# Substitutions in a minibinder against a PEP-CTERM domain-containing protein

The target is a PEP-CTERM protein-sorting domain-containing protein from Phycisphaerales.

Target sequence: MKTTKLLTMLIALLTIAMMSQKSQAALVLDFDTDSYGNAIQAGQFIDNEYANWGINISAYNQYGPDYAITFDTAHPTGNDPDLETPGYNNSVDLHNVLIIADSITDNNNDDLVDDPNDQAGSFPGYIQFDFDADQSGDVTFSFLDIEESGGSISFLLDGVLQSGFSLAPNGDNGYSSFTRGAALFDSIKVHFAGSGALASVTVVPEPASMSLLAFGALMIGMRPKRKRVA

Starting binder sequence: MKRERKGNLEDFIEDLKELAGEENDEEFDREYEEYINSGEIKELFESFIANAEDLGLSEEQQEYASKFFAFEIIESIKARKKKQ

A model of the two together, with the target as the first chain:
């Protein structure tokens, strides 16, 4: 068999192998259902609800409590109509979204915040996602009511920034979705410049994602190859 | 003086230098100098700004967002320090 025929067969086998790596279960953090299939309630403190997927959540709030909590967009609390869905500037039905809590008052001791409301303070406030295993590739985020400019999404590996992206405002009661990523990361920080909510995070765990990138699947937004000193 | 004194990279480096000075830590200072000299911060910043421009953010919006980015650079240096 000639060398050309052997190379052709090798390329065909690699192509078939790459095509057979089609589906992987997306992990959708919707803040309605935890990683064990249990319902998440409004006003619930969120930290280890997605631990079965190897994801842990924390928050930092410079002007208030360091807690991420859920907010029921179908029954807005805290006198905050800007977080309603469906609302006057969105047509989605999100149910729960994740906010940095303005307060964590729990007078009836049921471990639910009595009157969920998002923090309205400025820099810095963030929600952090920590992954038990290194991740790669793209993550899709959706947001509700990002009114202020200056927010960002940071991808980190062992605490070291790998990539950072601005979070564009979507207006009062607005809804938007973005796909961002890094070649390798184990945590994500979502920085809020003021009020607003994180509606969902979708992680596609694709062990072969570097192979897909190497075959030019992501030409849009990527720079041409450059000679770089590593 | 002919250069724009409000060049985003130069202003960003000044913000970083101010924040780095608050650490008061020799090991931090060593990691900071290595990180700056590697060109890695410049590449990260340029990518961040390119993304912000693609989103249509004004220079003022970019400057405000870059403060969060400077914060994360400082935290990255702390993480490099602990890894060693």
């Amino acid at each position: 068999m000639k060398t050309t025929k052997l190379l052709t067969m090798l390329i065909a086998l690699l192509t078939i192998a790459m095509m057979s790596q089609k589906s992987q279960a997306a992990l959708v953090l919707d803040f309605d259902t935890d990683s064990y299939g249990n319902a998440i309630q409004a006003g619930q403190f969120i930290d280890n609800e997605y631990a079965n997927w190897g994801i842990n959540i924390s928050a930092y709030n410079q002007y208030g409590p360091d807690y991420a909590i859920t907010f029921d967009t179908a029954h807005p609390t805290g006198n905050d109509p800007d977080l309603e869905t469906p609302g006057y500037n969105n047509s989605v039905d999100l149910h729960n979204v994740l906010i940095i809590a303005d307060s964590i008052t729990d007078n009836n001791n049921d471990d639910l915040v009595d009157d969920p409301n998002d923090q309205a303070g400025s820099f810095p406030g963030y929600i952090q996602f920590d992954f038990d295993a290194d991740q790669s590739g793209d993550v899709t985020f959706s947001f509700l009511d990002i009114e202020e400019s200056g927010g960002s999404i940071s991808f980190l590996l062992d605490g070291v920034l790998q990539s950072g992206f601005s979070l564009a405002p979507n207006g009062d009661n607005g809804y938007s979705s973005f796909t961002r990523g890094a070649a390798l990361f184990d945590s994500i920080k979502v920085h809020f410049a003021g009020s607003g909510a994180l509606a969902s995070v979708t992680v596609v765990p694709e062990p072969a994602s570097m192979s897909l990138l190497a075959f030019g699947a992501l030409m849009i937004g990527m720079r041409p190859k450059r000679k770089r000193v590593a | 003086m002919k250069r724009e004194r409000k060049g985003n990279l130069e202003d960003f480096i000044e913000d970083l230098k101010e924040l780095a000075g608050e650490e008061n830590d020799e090991e931090f200072d060593r990691e900071y100098e290595e990180y700056i000299n590697s060109g890695e911060i410049k590449e990260l910043f340029e990518s961040f700004i390119a993304n912000a421009e693609d989103l249509g953010l004004s220079e003022e919006q970019q400057e405000y967002a870059s403060k969060f980015f400077a914060f994360e650079i400082i935290e990255s240096i702390k993480a490099r320090k602990k890894k060693q």

All structures and binding outcomes here are computed predictions, and none has been measured.

Variant 1. The starting design, our current lead, receives Lys67→Asp + Ala79→Tyr in helix 4. Lys67 grazes target Phe123, and Ala79 rests on target Gly159. Scoring of the pair places its predicted binding far below the current lead. No reliable bound arrangement emerges. Tyrosine may crowd the target's loop, or aspartate may suit an aromatic neighbor poorly, but the two effects cannot be separated.

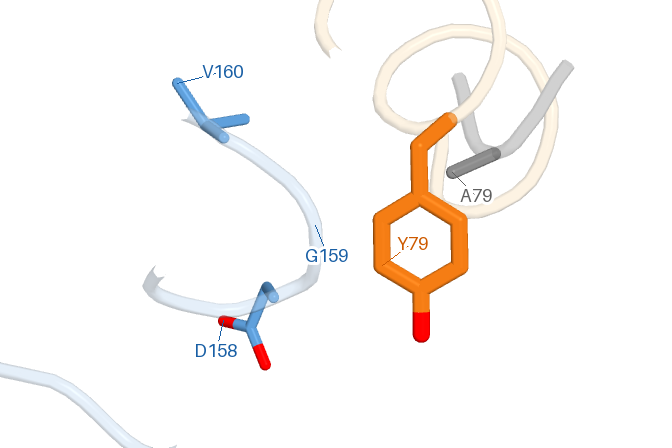
Ala79→Tyr is shown with the old side chain in gray, the new one in orange, and target Asp158, Gly159 and Val160 in blue. Here and below, any dashes link polar atoms that lie close in one sampled model; the description keeps to bonds found in a majority of the models.

Variant 2. Asn51→Gln lengthens a helix 3 residue that touches target Phe165 and hydrogen-bonds to the backbone of target Ser166. Against the current lead, this is predicted to leave a far poorer binder. Its placement on the target becomes uncertain. The extra methylene plausibly displaces a hydrogen bond on which this particular design depends.

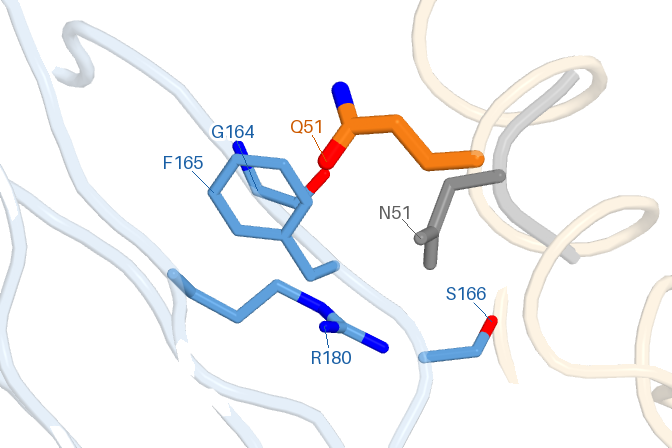
Asn51→Gln is laid onto the earlier design's pose, beside target Phe165, Ser166 and Arg180.

Variant 3. Leu44→Val + Ala52→Val alters two light contacts from helix 3, the first with target Leu161, Gln162 and Ser163, the second with target Ser166. Once both are made, the modelled interaction is severely undermined. No dependable complex is available to inspect. Valine branches close to the backbone and favors helices less than either original residue, so the pair may unsettle helix 3.

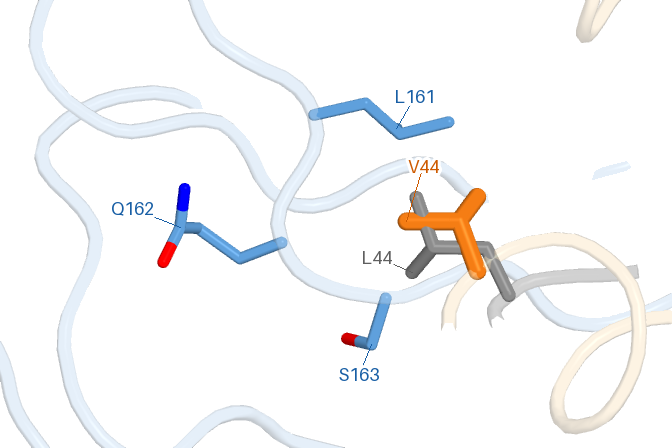
Leu44→Val appears beside target Leu161, Gln162 and Ser163.

Variant 4. Phe69→Tyr adds a hydroxyl to a helix 4 ring that lies against target Leu161. When it is applied, contact with the target is expected to weaken sharply. The binder no longer settles into a credible position. The site may lack either room for the hydroxyl or a partner to hydrogen-bond with it.

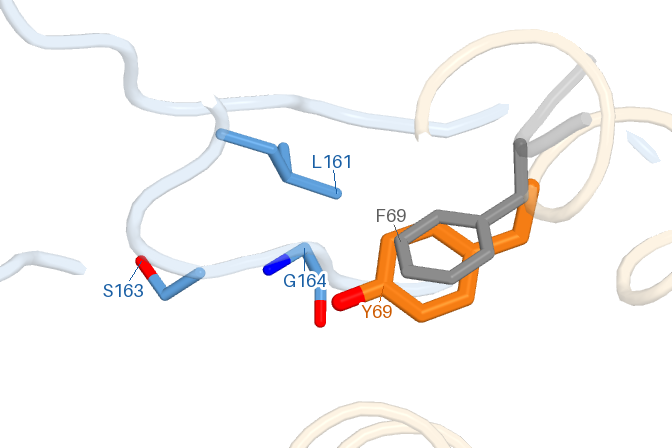
Phe69→Tyr is drawn with target Leu161, Ser163 and Gly164.

Variant 5. Leu55→Gln + Phe69→Leu changes a helix 3 residue touching target Ser166 and Ala168, along with the ring against target Leu161. With both in place, predicted binding rises, and this variant becomes the current lead. Gln55 hydrogen-bonds to the backbone of target Ser166, while Leu69 only brushes target Leu161. Binder Leu44 now meets that leucine, and binder Phe68 gains contact with target Gly151 and Ser152. The benefit could come from the new bond, from repacking around the smaller residue 69, or from both.

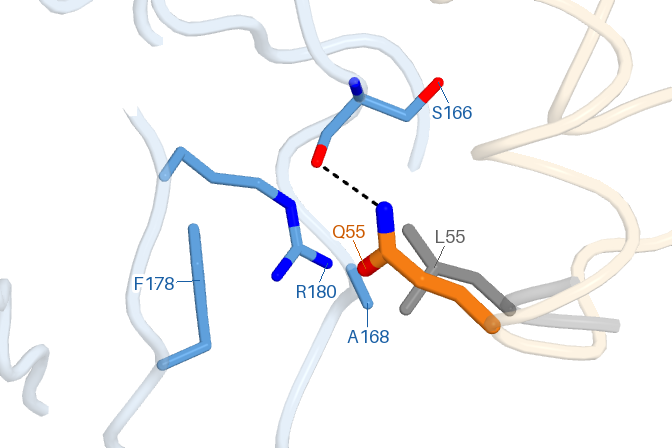
Leu55→Gln is shown with target Ser166, Ala168, Phe178 and Arg180.

Variant 6. Phe68→Asn replaces a helix 4 ring that spreads across target Phe123, Gly150, Gly151, Ser152, His191 and Phe192. With this substitution, the complex is predicted to be far more stable, and the variant becomes the current lead. Asn68 still touches target Phe123 and His191, and it hydrogen-bonds to target Ser152, His191 and the Gly150 backbone. The small amide probably satisfies polar groups that the ring merely covered. Broad contact does not necessarily mean well-matched chemistry.

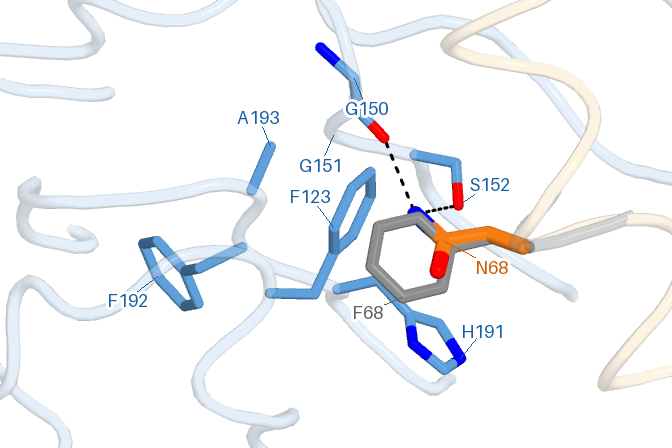
Phe68→Asn sits among target Phe123, Gly150, Ser152 and His191.

Variant 7. Phe48→Tyr + Lys67→Asn modifies the helix 3 ring lying along target Gly164, Phe165 and Ser166, and the lysine now leaning on target Phe123. Scoring of this pair puts its computed binding below the current lead. Tyr48 keeps the same neighbors, but Asn67 has no lasting contact, and binder Phe71 parts from target Tyr126. Asparagine may be too short to replace lysine's hydrocarbon stem, although the new hydroxyl could also contribute.

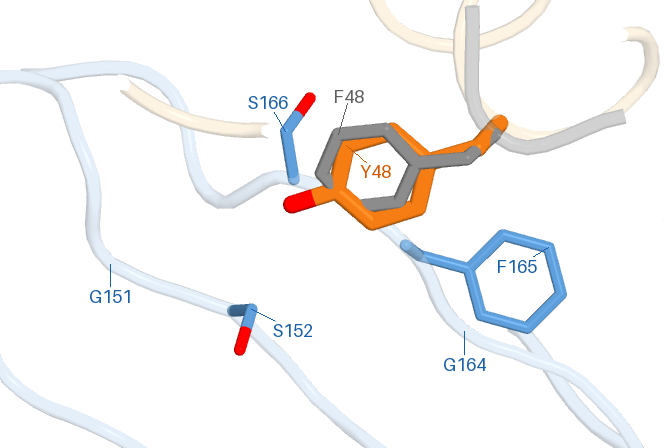
Phe48→Tyr appears with target Gly164, Phe165 and Ser166.

Variant 8. The substitutions are Glu27→Ile + Ser76→Met + Ala79→Thr. Glu27, in helix 2, has no regular target partner. In helix 4, Ser76 touches target Val160 and hydrogen-bonds to the backbone of target Leu161, while Ala79 meets target Gly159. Against the current lead, the trio is predicted to make a much poorer binder. No trustworthy complex results. Methionine lacks serine's hydroxyl, and both helix 4 replacements add bulk, which may prevent a close approach.

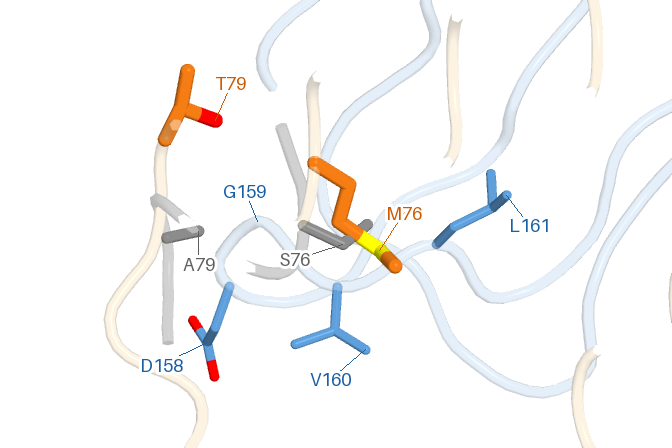
Ser76→Met + Ala79→Thr is drawn beside target Asp158, Gly159, Val160 and Leu161.

Variant 9. Asn51→Ile + Gln55→Trp + Ala65→Gln spans helices 3 and 4. Asn51 touches target Phe165, Gln55 hydrogen-bonds to the backbone of target Ser166 and Ala168, and Ala65 sits against target Gly150. Once these are made, the computed interaction is badly undermined. The binder cannot be placed with confidence. Losing the Gln55 bonds and crowding the target's glycine are both plausible causes.

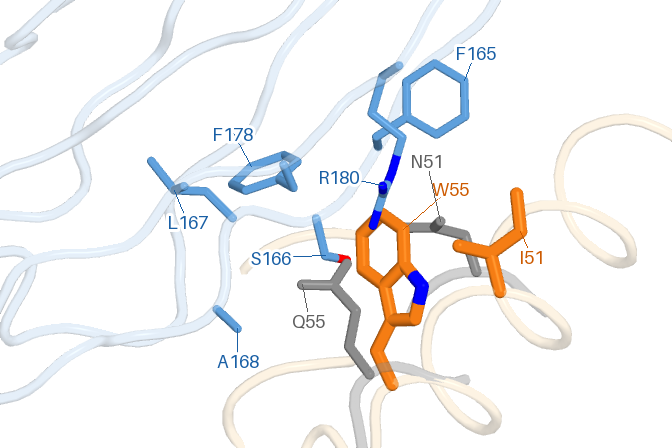
Gln55→Trp + Asn51→Ile is overlaid on the earlier design's pose, near target Phe165, Ser166 and Ala168.

Variant 10. Phe48→Gln + Lys67→Leu exchanges the ring along target Gly164 to Ser166 and the lysine against target Phe123. When the pair is applied, modelled contact with the target weakens greatly. The bound geometry is unresolved. Flexible, polar glutamine may be a poor substitute for a flat ring on this strand, though Leu67 may share the blame.

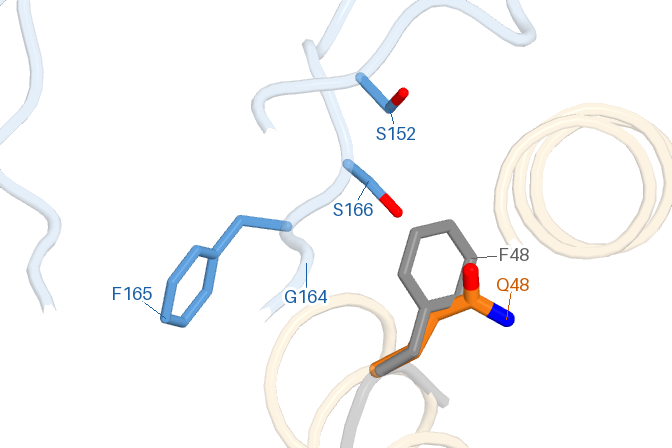
Phe48→Gln is shown with target Ser152, Gly164, Phe165 and Ser166.

Variant 11. Glu27→Phe + Glu34→Arg + Ala79→His replaces two helix 2 glutamates without persistent target contacts, plus the alanine on target Gly159. With these in place, predicted binding falls. Phe27 and Arg34 remain unengaged, while His79 keeps the glycine contact and hydrogen-bonds to the backbone of target Asp158. However, binder Lys67, Phe71 and Glu72 lose touch with target Phe123, Tyr126 and Ser154, respectively. The larger histidine may shift helix 4, gaining locally at a cost elsewhere.

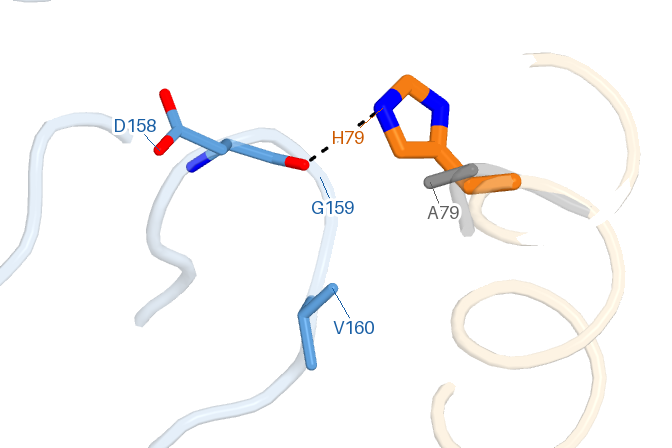
Ala79→His appears beside target Asp158, Gly159 and Val160.

Variant 12. In Glu34→Met + Phe71→Trp + Gln84→Ile, only Phe71 of helix 4 starts with consistent partners, target Tyr126 and His191. If the binder acquires all three, the complex is expected to be less stable. None of the new residues holds a target contact. Binder Lys67 also leaves target Phe123, and binder Glu72 loses its hydrogen bond to target His191. Tryptophan may be too large for the space that phenylalanine occupies.

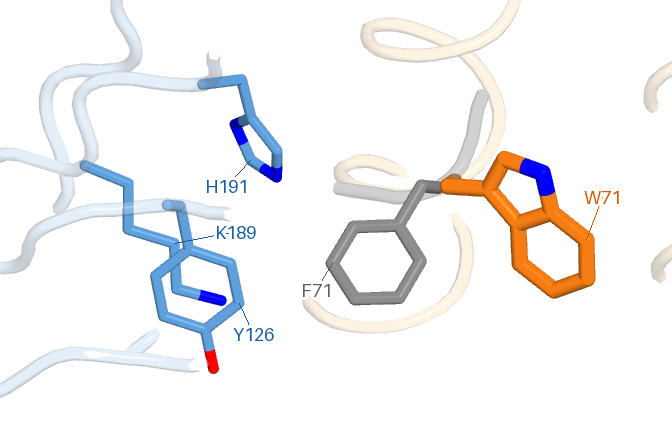
Phe71→Trp is drawn with target Tyr126, Lys189 and His191.

Variant 13. Asn51→Gln + Tyr64→Ala extends the residue on target Phe165 and removes a helix 4 ring touching target Phe123 and Gly150. Scoring places the pair's predicted binding about level with the current lead, which is retained. Gln51 reaches target Phe165 and Arg180, Ala64 skims target Ser149 and Gly150, and binder Ala65 gains target Ser166. Meanwhile, binder Gln55 loses target Ala168, and binder Lys67 loses target Phe123. The contrast with variant 2 suggests that context matters: Gln55 now bonds to target Ser166, perhaps freeing position 51 from that role.

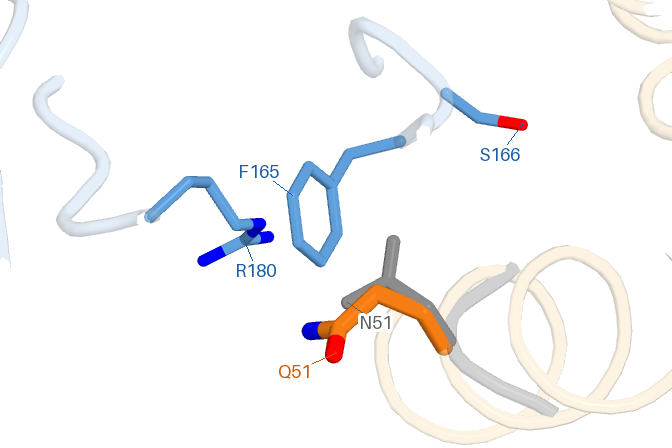
Asn51→Gln is shown beside target Phe165, Ser166 and Arg180.

Variant 14. Leu57→Phe + Gln61→Tyr + Gln84→Ile changes a loop residue on target Ala168, a helix 4 residue on target Ser149, and the unengaged last residue. Against the current lead, the result is predicted to be a far poorer binder. Both rings keep the old partners, Phe57 adds target Ser166, and binder Leu69 closes on target Leu161. Binder Gln55 and Phe71 lose target Ala168 and Tyr126, respectively. Added bulk may disturb the fit, but these contacts do not explain so large a drop.

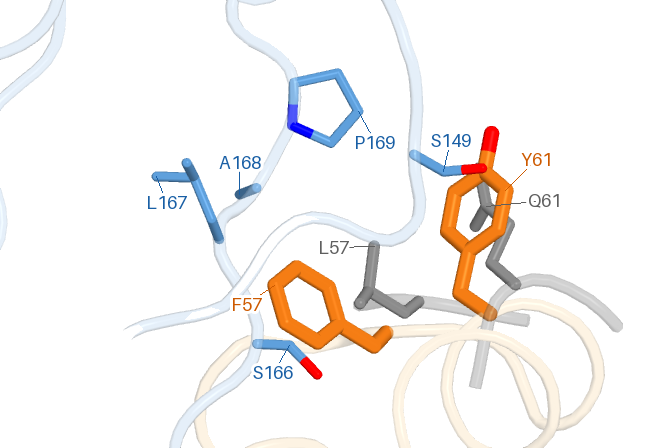
Gln61→Tyr + Leu57→Phe appears with target Ser149, Ser166 and Ala168.

Variant 15. The substitutions are Tyr32→Leu + Tyr64→Ala + Lys83→Gln. Tyr32, in helix 2, makes no sustained target contact, Tyr64 touches target Phe123 and Gly150, and Lys83, in helix 4, forms a salt bridge with target Asp158. Once they are made, the modelled interaction is strengthened, and this variant becomes the current lead. Leu32 stays out of the interface, Ala64 grazes target Ser149 and Gly150, and Gln83 hydrogen-bonds to the backbone of target Asp158. Binder Ala65 gains target Ser166, while binder Gln55 no longer rests on target Ala168. Since Ala64 also appears in the level variant 13, Gln83 or Leu32 may contribute, but none is tested alone.

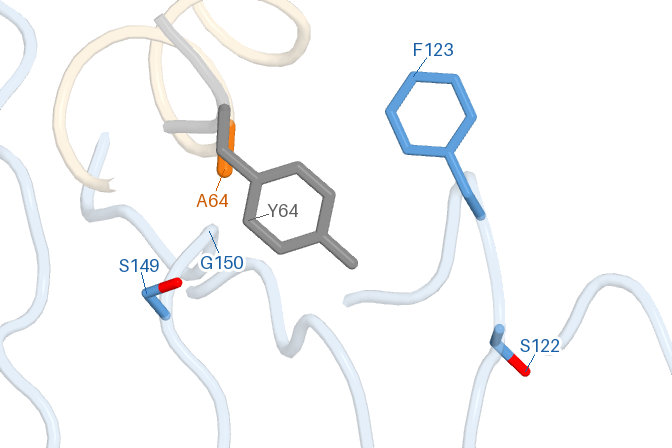
Tyr64→Ala is drawn with target Phe123, Ser149 and Gly150.

The best design overall is variant 15, predicted to bind far better than the start, with a confidently modelled interface. It carries Tyr32→Leu + Leu55→Gln + Tyr64→Ala + Phe68→Asn + Phe69→Leu + Lys83→Gln.

Final binder sequence: MKRERKGNLEDFIEDLKELAGEENDEEFDRELEEYINSGEIKELFESFIANAEDQGLSEEQQEAASKNLAFEIIESIKARKKQQ

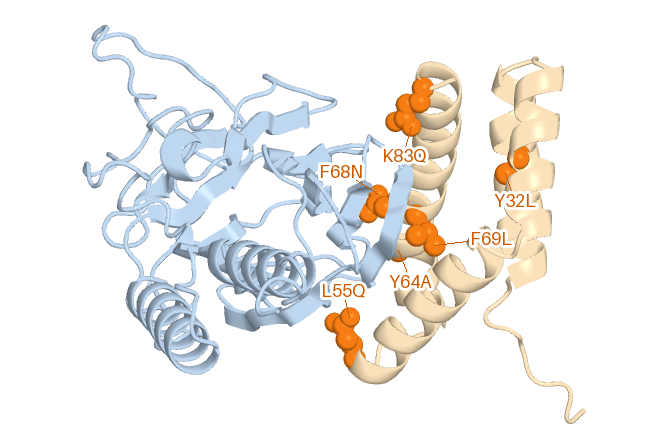
The whole final complex shows the target in pale blue and the binder in pale orange, with side chains that differ from the start as orange spheres.

For this target, the predictions favor neutral amides on helices 3 and 4 that hydrogen-bond to its backbone. The clearest case is binder Asn68, which pairs with the target's Gly150 backbone and Ser152. Binder Gln55 and Gln83 follow the pattern at target Ser166 and Asp158, although each arrives with other substitutions. Binder Ser76 adds a bond to the backbone of target Leu161, and acidic Glu72, never varied, engages target Lys189 and His191.

Around these bonds, the favored binder keeps phenylalanine at 48 along target Gly164 to Ser166, and at 71 against target Pro124, Tyr126 and His191. It has leucine at 44, 57 and 69, lysine at 67 against target Phe123, and small alanines at 65 and 79 facing target glycines.

The predictions argue against tyrosine at binder position 69. Less directly, because the evidence comes from combined substitutions, they also discourage valines at 44 and 52, polar replacements at 48, and extra bulk at 55, 57, 61, 65, 71, 76 and 79.